Engineer: The target is coenzyme Q biosynthesis protein 4 homolog, from Pentapetalae.

Target sequence: MDTDELAYVTMRAREVHDFWHTLFDLPTNLIGETALKVIEFEQMGLPICLLSVVGGTARFSEKQRKMFYRHYFLWAIRAGMQCIDLMCVYYEQHFHEDLEDVRRKLQIVPSPIVP

Starting minibinder: MSRYAQLFQPYVDAMDSARSDEEYDRIVDAVEDVLVALFPVLTVDDPDERKRALLELARLPREGLAEIRRDADQ

Analyst: All structures and outcomes here are computed predictions, not measurements.

Engineer: The first candidate changes binder Val28 to Tyr, Phe39 to Asn and Leu42 to Ile. On the target, Val28 touches Tyr69; Phe39 covers Leu50, Leu51 and Val54; and Leu42 meets Phe41, Pro47 and Leu50. Is this a stronger binder?

Analyst: No, it's predicted to be weaker. Tyr28 adds target Arg65 and Lys66, but Asn39 keeps only Leu51, and Ile42 loses Phe41. Uncovering that hydrophobic patch probably contributes.

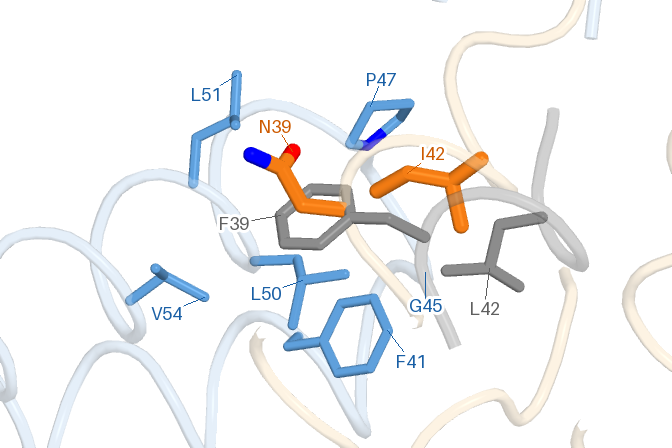
Leu42 to Ile and Phe39 to Asn near target Phe41, Leu50 and Leu51, with old side chains gray, new ones orange and target residues blue. Each close-up shows one of several predicted models, with close polar atoms joined by dashes; a bond that most other predictions lack is treated as absent in the text.

Engineer: Binder Tyr4 touches target Phe41 and Gly45, while Ala5 touches Met81 and makes a backbone hydrogen bond to Glu42. If the starting design acquires Tyr4 to Leu and Ala5 to Gly, which way does binding move?

Analyst: Probably nowhere; the prediction stays flat, so the start remains the incumbent. Contacts with target Gly45 and Met81 disappear, perhaps offset by Leu4's backbone hydrogen bond to Glu42 and binder Phe8 reaching target Ile77.

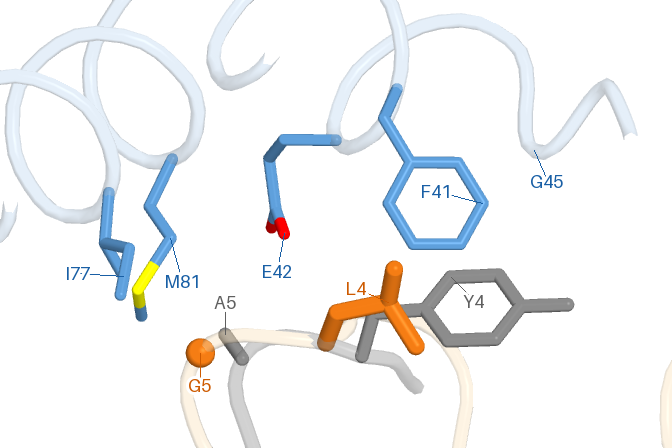
Tyr4 to Leu and Ala5 to Gly near target Phe41, Glu42 and Met81.

Engineer: Take binder Ala5 to Phe, beside target Glu42 and Met81, with Tyr24 to Lys. Tyr24 lies against target Tyr69 and Arg70, hydrogen-bonding to the former's backbone. Is binding diminished?

Analyst: No, predicted binding is enhanced, and both substitutions carry forward. Phe5 meets target Ile77, Lys24 keeps only Arg70, and binder Asp25 gains a salt bridge to target Lys66. Burying a larger hydrophobic group may outweigh the lost tyrosine contacts.

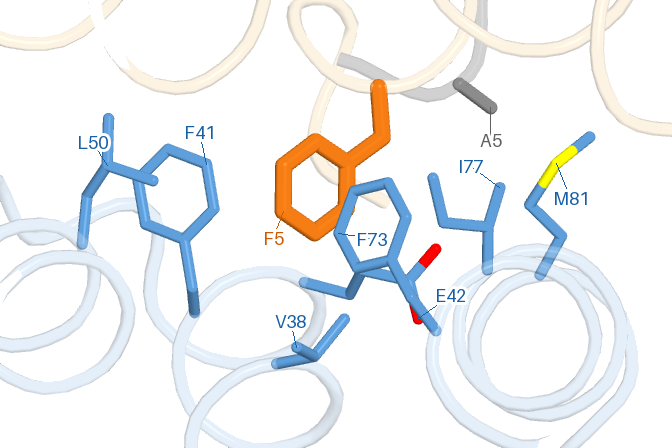
Ala5 to Phe near target Phe41, Ile77 and Met81.

Engineer: I'm thinking about Gln9 to Glu, Asp25 to Lys and Val28 to Thr for the binder. Gln9 has no stable partner, Asp25 pairs with target Lys66 and Arg70, and Val28 touches Tyr69 and Arg70. Worth it?

Analyst: Probably not; binding is predicted to fall. Glu9 stays unengaged and Thr28 keeps the same neighbours, but Lys25 loses both salt bridges. A positive charge likely suits this basic patch poorly.

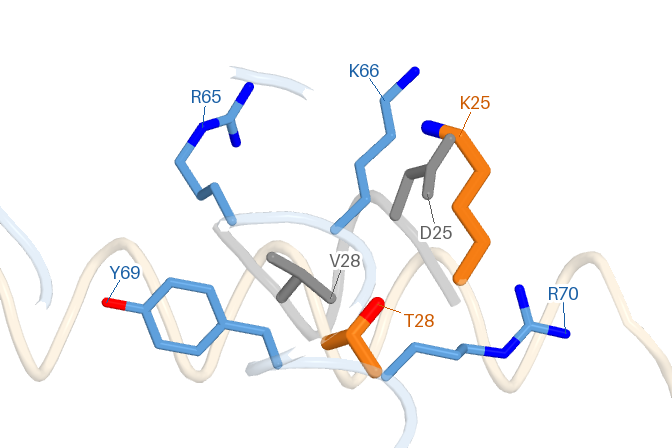
Val28 to Thr and Asp25 to Lys near target Lys66, Tyr69 and Arg70.

Engineer: Binder Val12 touches target Leu74, and Val36 makes no lasting contact. Summarise the consequence of Val12 to Ile with Val36 to Tyr.

Analyst: Enhanced binding is predicted, making this the incumbent. Ile12 adds target Arg78, while Tyr36 rests on Val54 and Thr57, hydrogen-bonding to the latter. Either larger side chain may help by covering more surface.

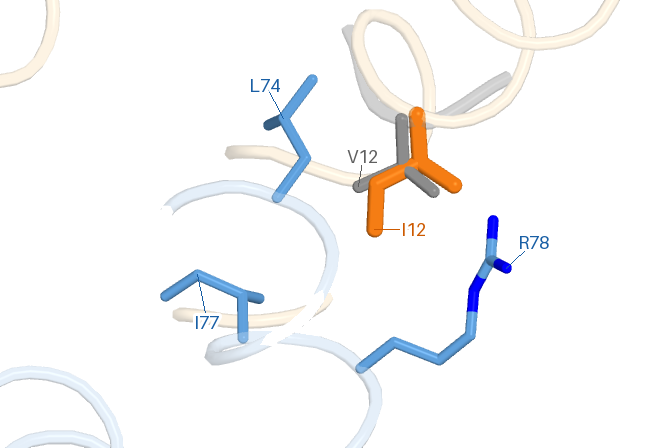
Val12 to Ile near target Leu74, Ile77 and Arg78.

Engineer: Binder Tyr11 now leans on target Leu74. Is the Tyr11 to Glu candidate a stronger binder?

Analyst: No, weaker in the prediction. Glu11 only grazes that leucine, and a carboxylate is presumably a poor replacement for a ring against hydrocarbon.

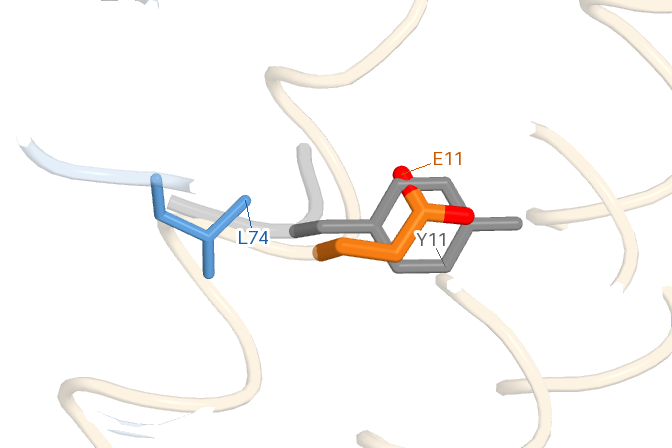
Tyr11 to Glu beside target Leu74.

Engineer: Suppose the incumbent acquires Phe8 to Tyr, Val31 to Ala and Leu35 to Arg. All three touch target Phe73. Phe8 also meets target Ile77, Val31 meets Tyr69 and Leu74, and Leu35 meets Val53 and Tyr69. Where does binding move?

Analyst: Sharply downward, by prediction. The binder can't be placed reliably, so its new contacts are unknown. Adding polarity and charge to a hydrophobic core while removing bulk plausibly disrupts it.

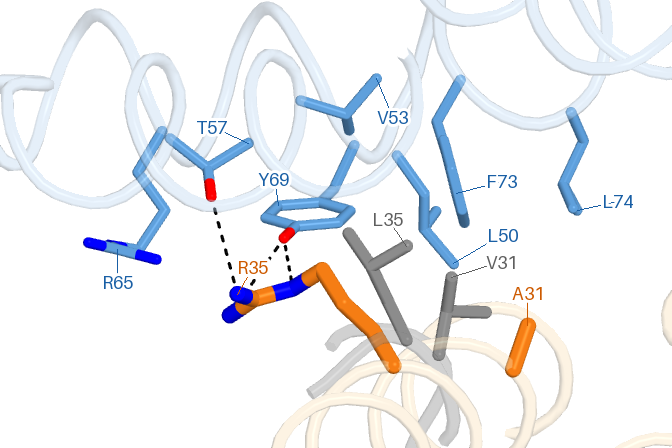
Leu35 to Arg and Val31 to Ala with target Val53, Tyr69 and Phe73.

Engineer: Is binding diminished by binder Phe8 to Met alone, replacing the ring against target Phe73 and Ile77?

Analyst: Yes, computed binding is diminished. Met8 keeps both partners, but a flexible chain may fit them less snugly than a ring. Binder Phe5 also loses several contacts.

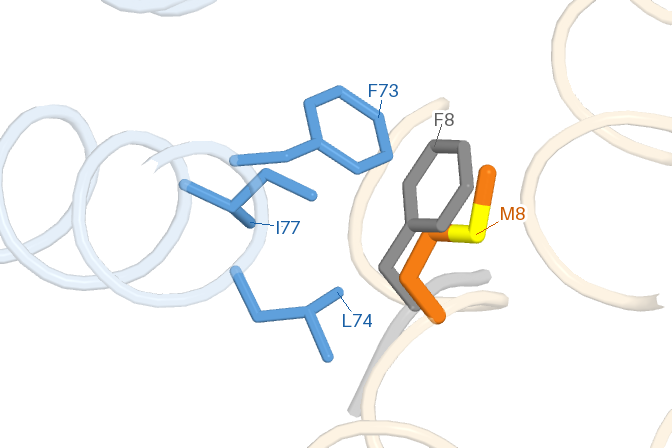
Phe8 to Met near target Phe73, Leu74 and Ile77.

Engineer: Binder Val28 sits against target Tyr69 and Arg70. Is Val28 to Ala worth it?

Analyst: Probably, yes. A gain in binding is predicted, and the substitution is kept. Ala28 retains both neighbours, while binder Phe8 reaches target Leu74. A smaller residue may let the helices settle together, even though binder Lys24 comes close to the like-charged target Arg70.

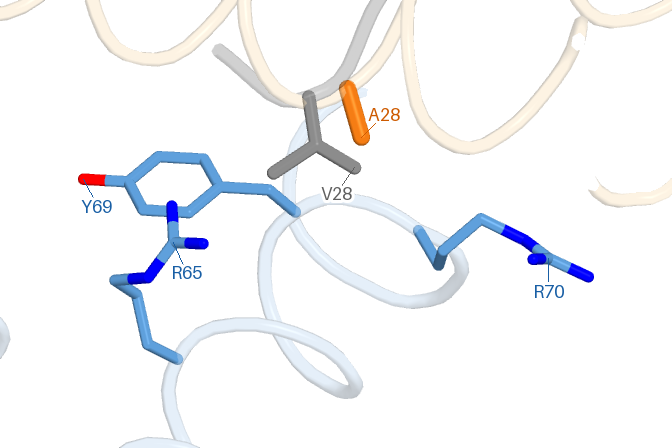
Val28 to Ala near target Arg65, Tyr69 and Arg70.

Engineer: Binder Phe5 touches target Ile77, Arg78 and Met81, with a backbone hydrogen bond to Glu42. Binder Tyr36 engages target Val54 and Thr57. Summarise Phe5 to Tyr with Tyr36 to Arg.

Analyst: Greatly reduced predicted binding, with a shifted pose. Tyr5 keeps its packing but loses the hydrogen bond, and Arg36 finds no steady partner. Either loss could be responsible.

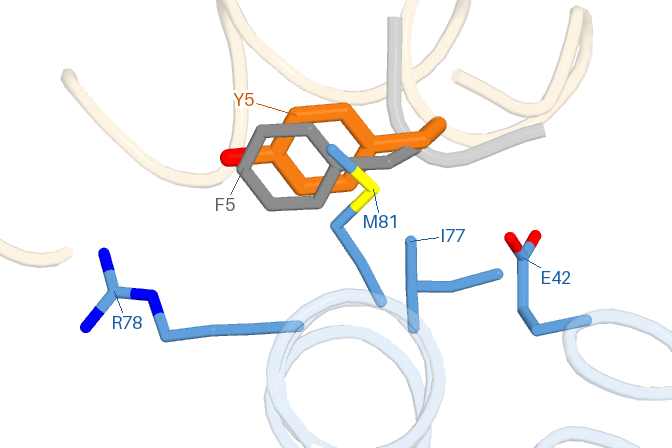
Phe5 to Tyr near target Glu42, Ile77 and Met81.

Engineer: Next come binder Ser2 to Thr, Met15 to Phe and Asp73 to Ala. Only Met15 consistently touches the target, at Leu74. Is this candidate stronger?

Analyst: Yes, it's modelled as stronger and becomes the incumbent. Phe15 spans target Arg70 and Leu74, while Thr2 and Ala73 remain unengaged. Binder Met1 now reaches target Met44, and binder Arg3 gains a salt bridge and hydrogen bond to target Glu42. The broader ring or the anchored terminus could explain the gain.

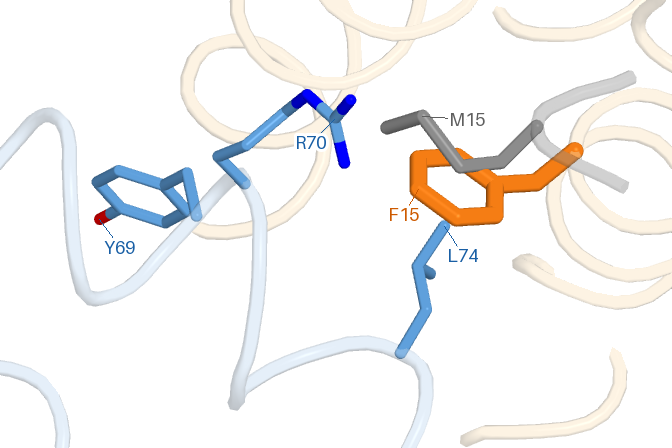
Met15 to Phe near target Tyr69, Arg70 and Leu74.

Engineer: Binder Gln6 brushes target Met81, and Glu32 touches Tyr69 and pairs with Arg65. With Gln6 to Trp and Glu32 to Arg, which way does binding go?

Analyst: Far downward, the prediction says. Trp6 finds no stable contact, Arg32 keeps only target Tyr69, and the binder shifts, losing those new terminal contacts. Swapping a salt bridge for like charges is a likely contributor.

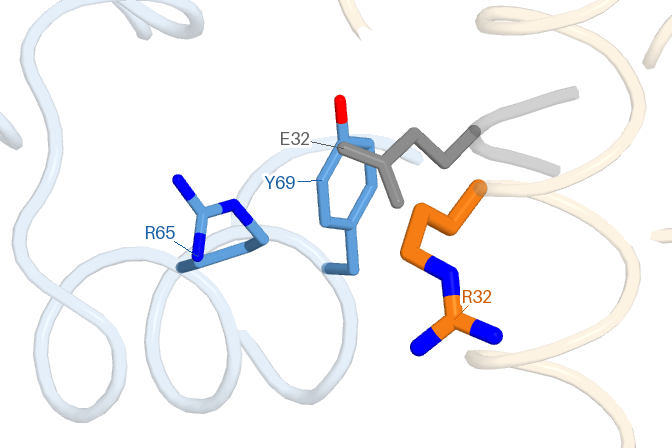
Glu32 to Arg near target Arg65 and Tyr69.

Engineer: In the incumbent, Phe5 now nestles among target Val38, Phe41, Glu42, Leu50 and Ile77, and Asp21 pairs with target Arg70. Do Phe5 to Tyr and Asp21 to Phe diminish binding?

Analyst: Yes, a large drop is predicted. Tyr5 lies against target Ile77, Arg78 and Met81, with a backbone hydrogen bond to Glu42, and Phe21 loses the salt bridge. The pocket may not tolerate a hydroxyl.

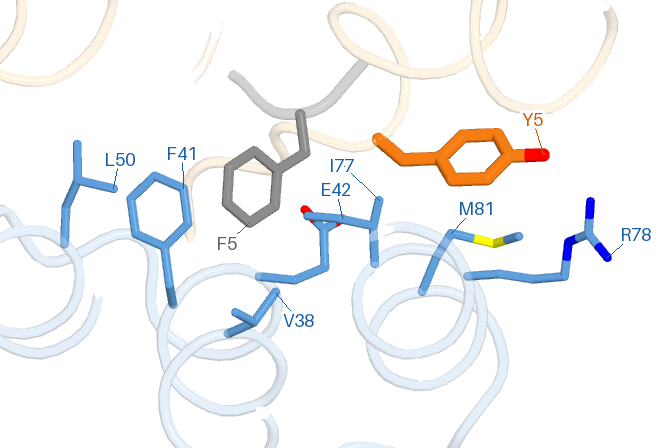
Phe5 to Tyr near target Val38, Phe41, Ile77 and Met81.

Engineer: Consider binder Ile27 to Leu, Ala28 to Glu and Leu42 to Tyr. On the target, Ile27 skims Leu74, Ala28 meets Tyr69 and Arg70, and Leu42 meets Phe41, Pro47 and Leu50. Worth it?

Analyst: Probably not; binding is expected to fall. Leu27 disengages and Tyr42 loses target Pro47, although Glu28 gains salt bridges to Lys66 and Arg70. These mixed contacts don't clearly explain the result.

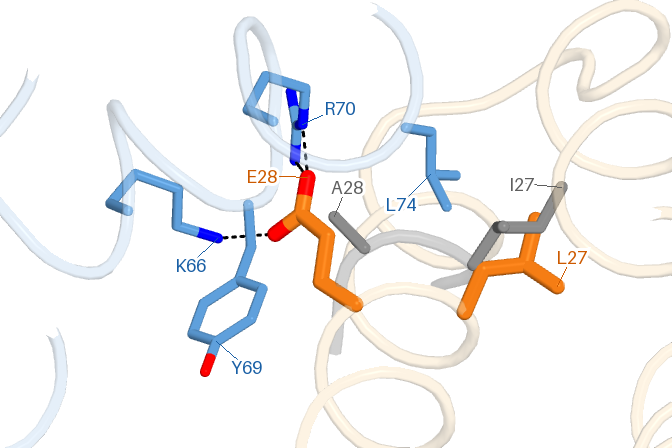
Ala28 to Glu and Ile27 to Leu near target Lys66, Arg70 and Leu74.

Engineer: Binder Asp25 pairs with target Arg70, and Phe5 occupies its pocket. Summarise Phe5 to Tyr with Asp25 to Leu.

Analyst: Much reduced binding is predicted. Tyr5 again moves toward target Arg78 and Met81, and Leu25 hardly reaches Arg70. Lost burial and lost charge pairing may both matter.

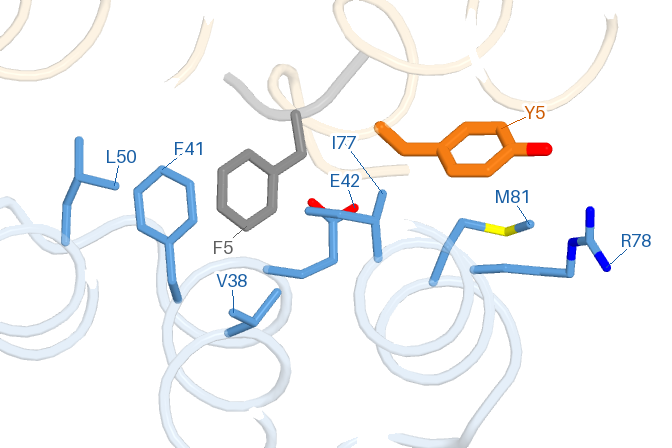
Phe5 to Tyr near target Leu50, Arg78 and Met81.

Engineer: Binder Arg3 holds target Glu42 by side chain and backbone, and Tyr4 touches Phe41. Do Arg3 to Lys and Tyr4 to Trp make a stronger binder?

Analyst: No, a far weaker one is predicted. Trp4 engages target Phe41 and Glu42, but Lys3 scarcely reaches Glu42, and binder Phe5 loses target Leu50. Lysine keeps the charge but may lack arginine's reach and hydrogen-bonding geometry.

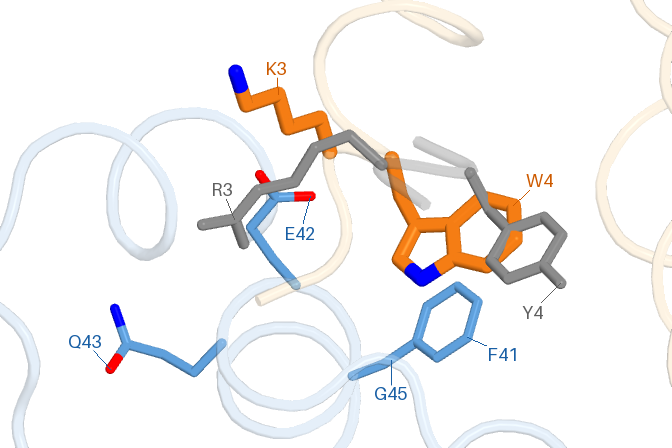
Tyr4 to Trp and Arg3 to Lys near target Phe41 and Glu42.

Engineer: Suppose the incumbent takes Phe5 to Gln in the pocket, plus Ile12 to Met, where isoleucine touches target Leu74 and Ile77. Where does binding move?

Analyst: Steeply downward, as modelled. Met12 adds target Arg78 and Met81, but Gln5 touches only Met81, and binder Arg3 releases target Glu42. Extra contacts nearby apparently can't repay a vacated pocket.

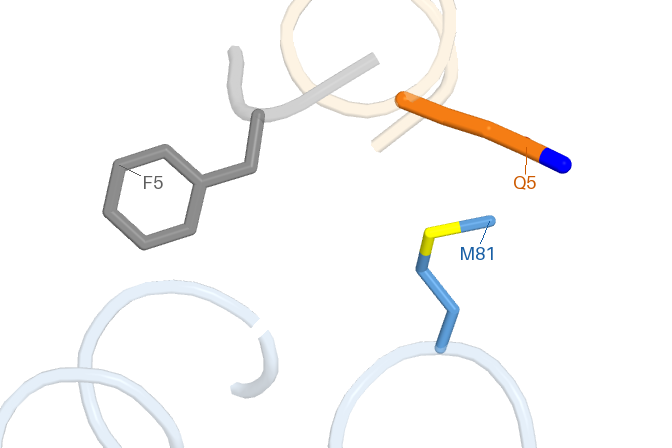
Phe5 to Gln beside target Met81, with the old binder laid onto the new pose.

Engineer: Binder Asp16 and Asp25 pair with target Arg78 and Arg70 respectively. Is binding diminished by Asp16 to Leu and Asp25 to Leu, with Phe5 to Tyr in the pocket?

Analyst: Yes, predicted binding is greatly diminished. Both salt bridges vanish, though Leu25 still touches target Arg70, and Tyr5 again leaves the pocket. That recurrence casts suspicion on tyrosine, but no candidate isolates it.

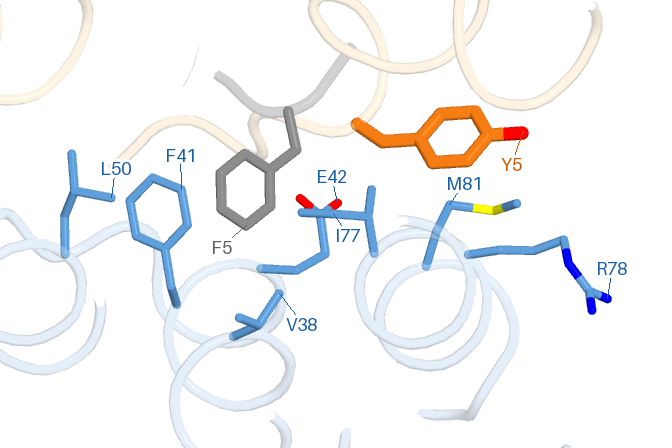
Phe5 to Tyr near target Phe41, Ile77 and Arg78.

Engineer: Which design is best overall?

Analyst: The incumbent, predicted to bind far better than the start, with a confidently modelled interface. It carries Ser2 to Thr, Ala5 to Phe, Val12 to Ile, Met15 to Phe, Tyr24 to Lys, Val28 to Ala, Val36 to Tyr and Asp73 to Ala.

Final sequence: MTRYFQLFQPYIDAFDSARSDEEKDRIADAVEDVLYALFPVLTVDDPDERKRALLELARLPREGLAEIRRDAAQ

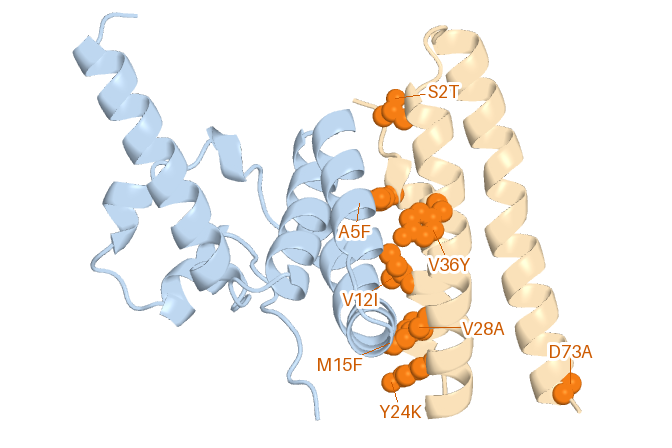
The final complex, with the target pale blue, the binder pale orange and side chains that differ from the start as orange spheres.

Engineer: What does this target want from a binder?

Analyst: The predictions favor two helices presenting a hydrophobic face. On the first, Phe5 fills the pocket by target Val38, Phe41 and Leu50, while Phe8, Ile12 and Phe15 cover target Phe73, Leu74 and Ile77. Single substitutions support keeping the binder's rings at 8 and 11.

On the second, they favor a small Ala28 against target Tyr69 and Arg70, nonpolar Val31, Leu35, Phe39 and Leu42, and Tyr36 hydrogen-bonding to target Thr57. Around the rim, they favor complementary charges: binder Arg3 for target Glu42, and binder Asp16, Asp21, Asp25 and Glu32 for the target's arginines.

They disfavor polar groups at binder position 5, charge in the core, and removing or reversing the rim's charges, though those warnings rest on combined substitutions.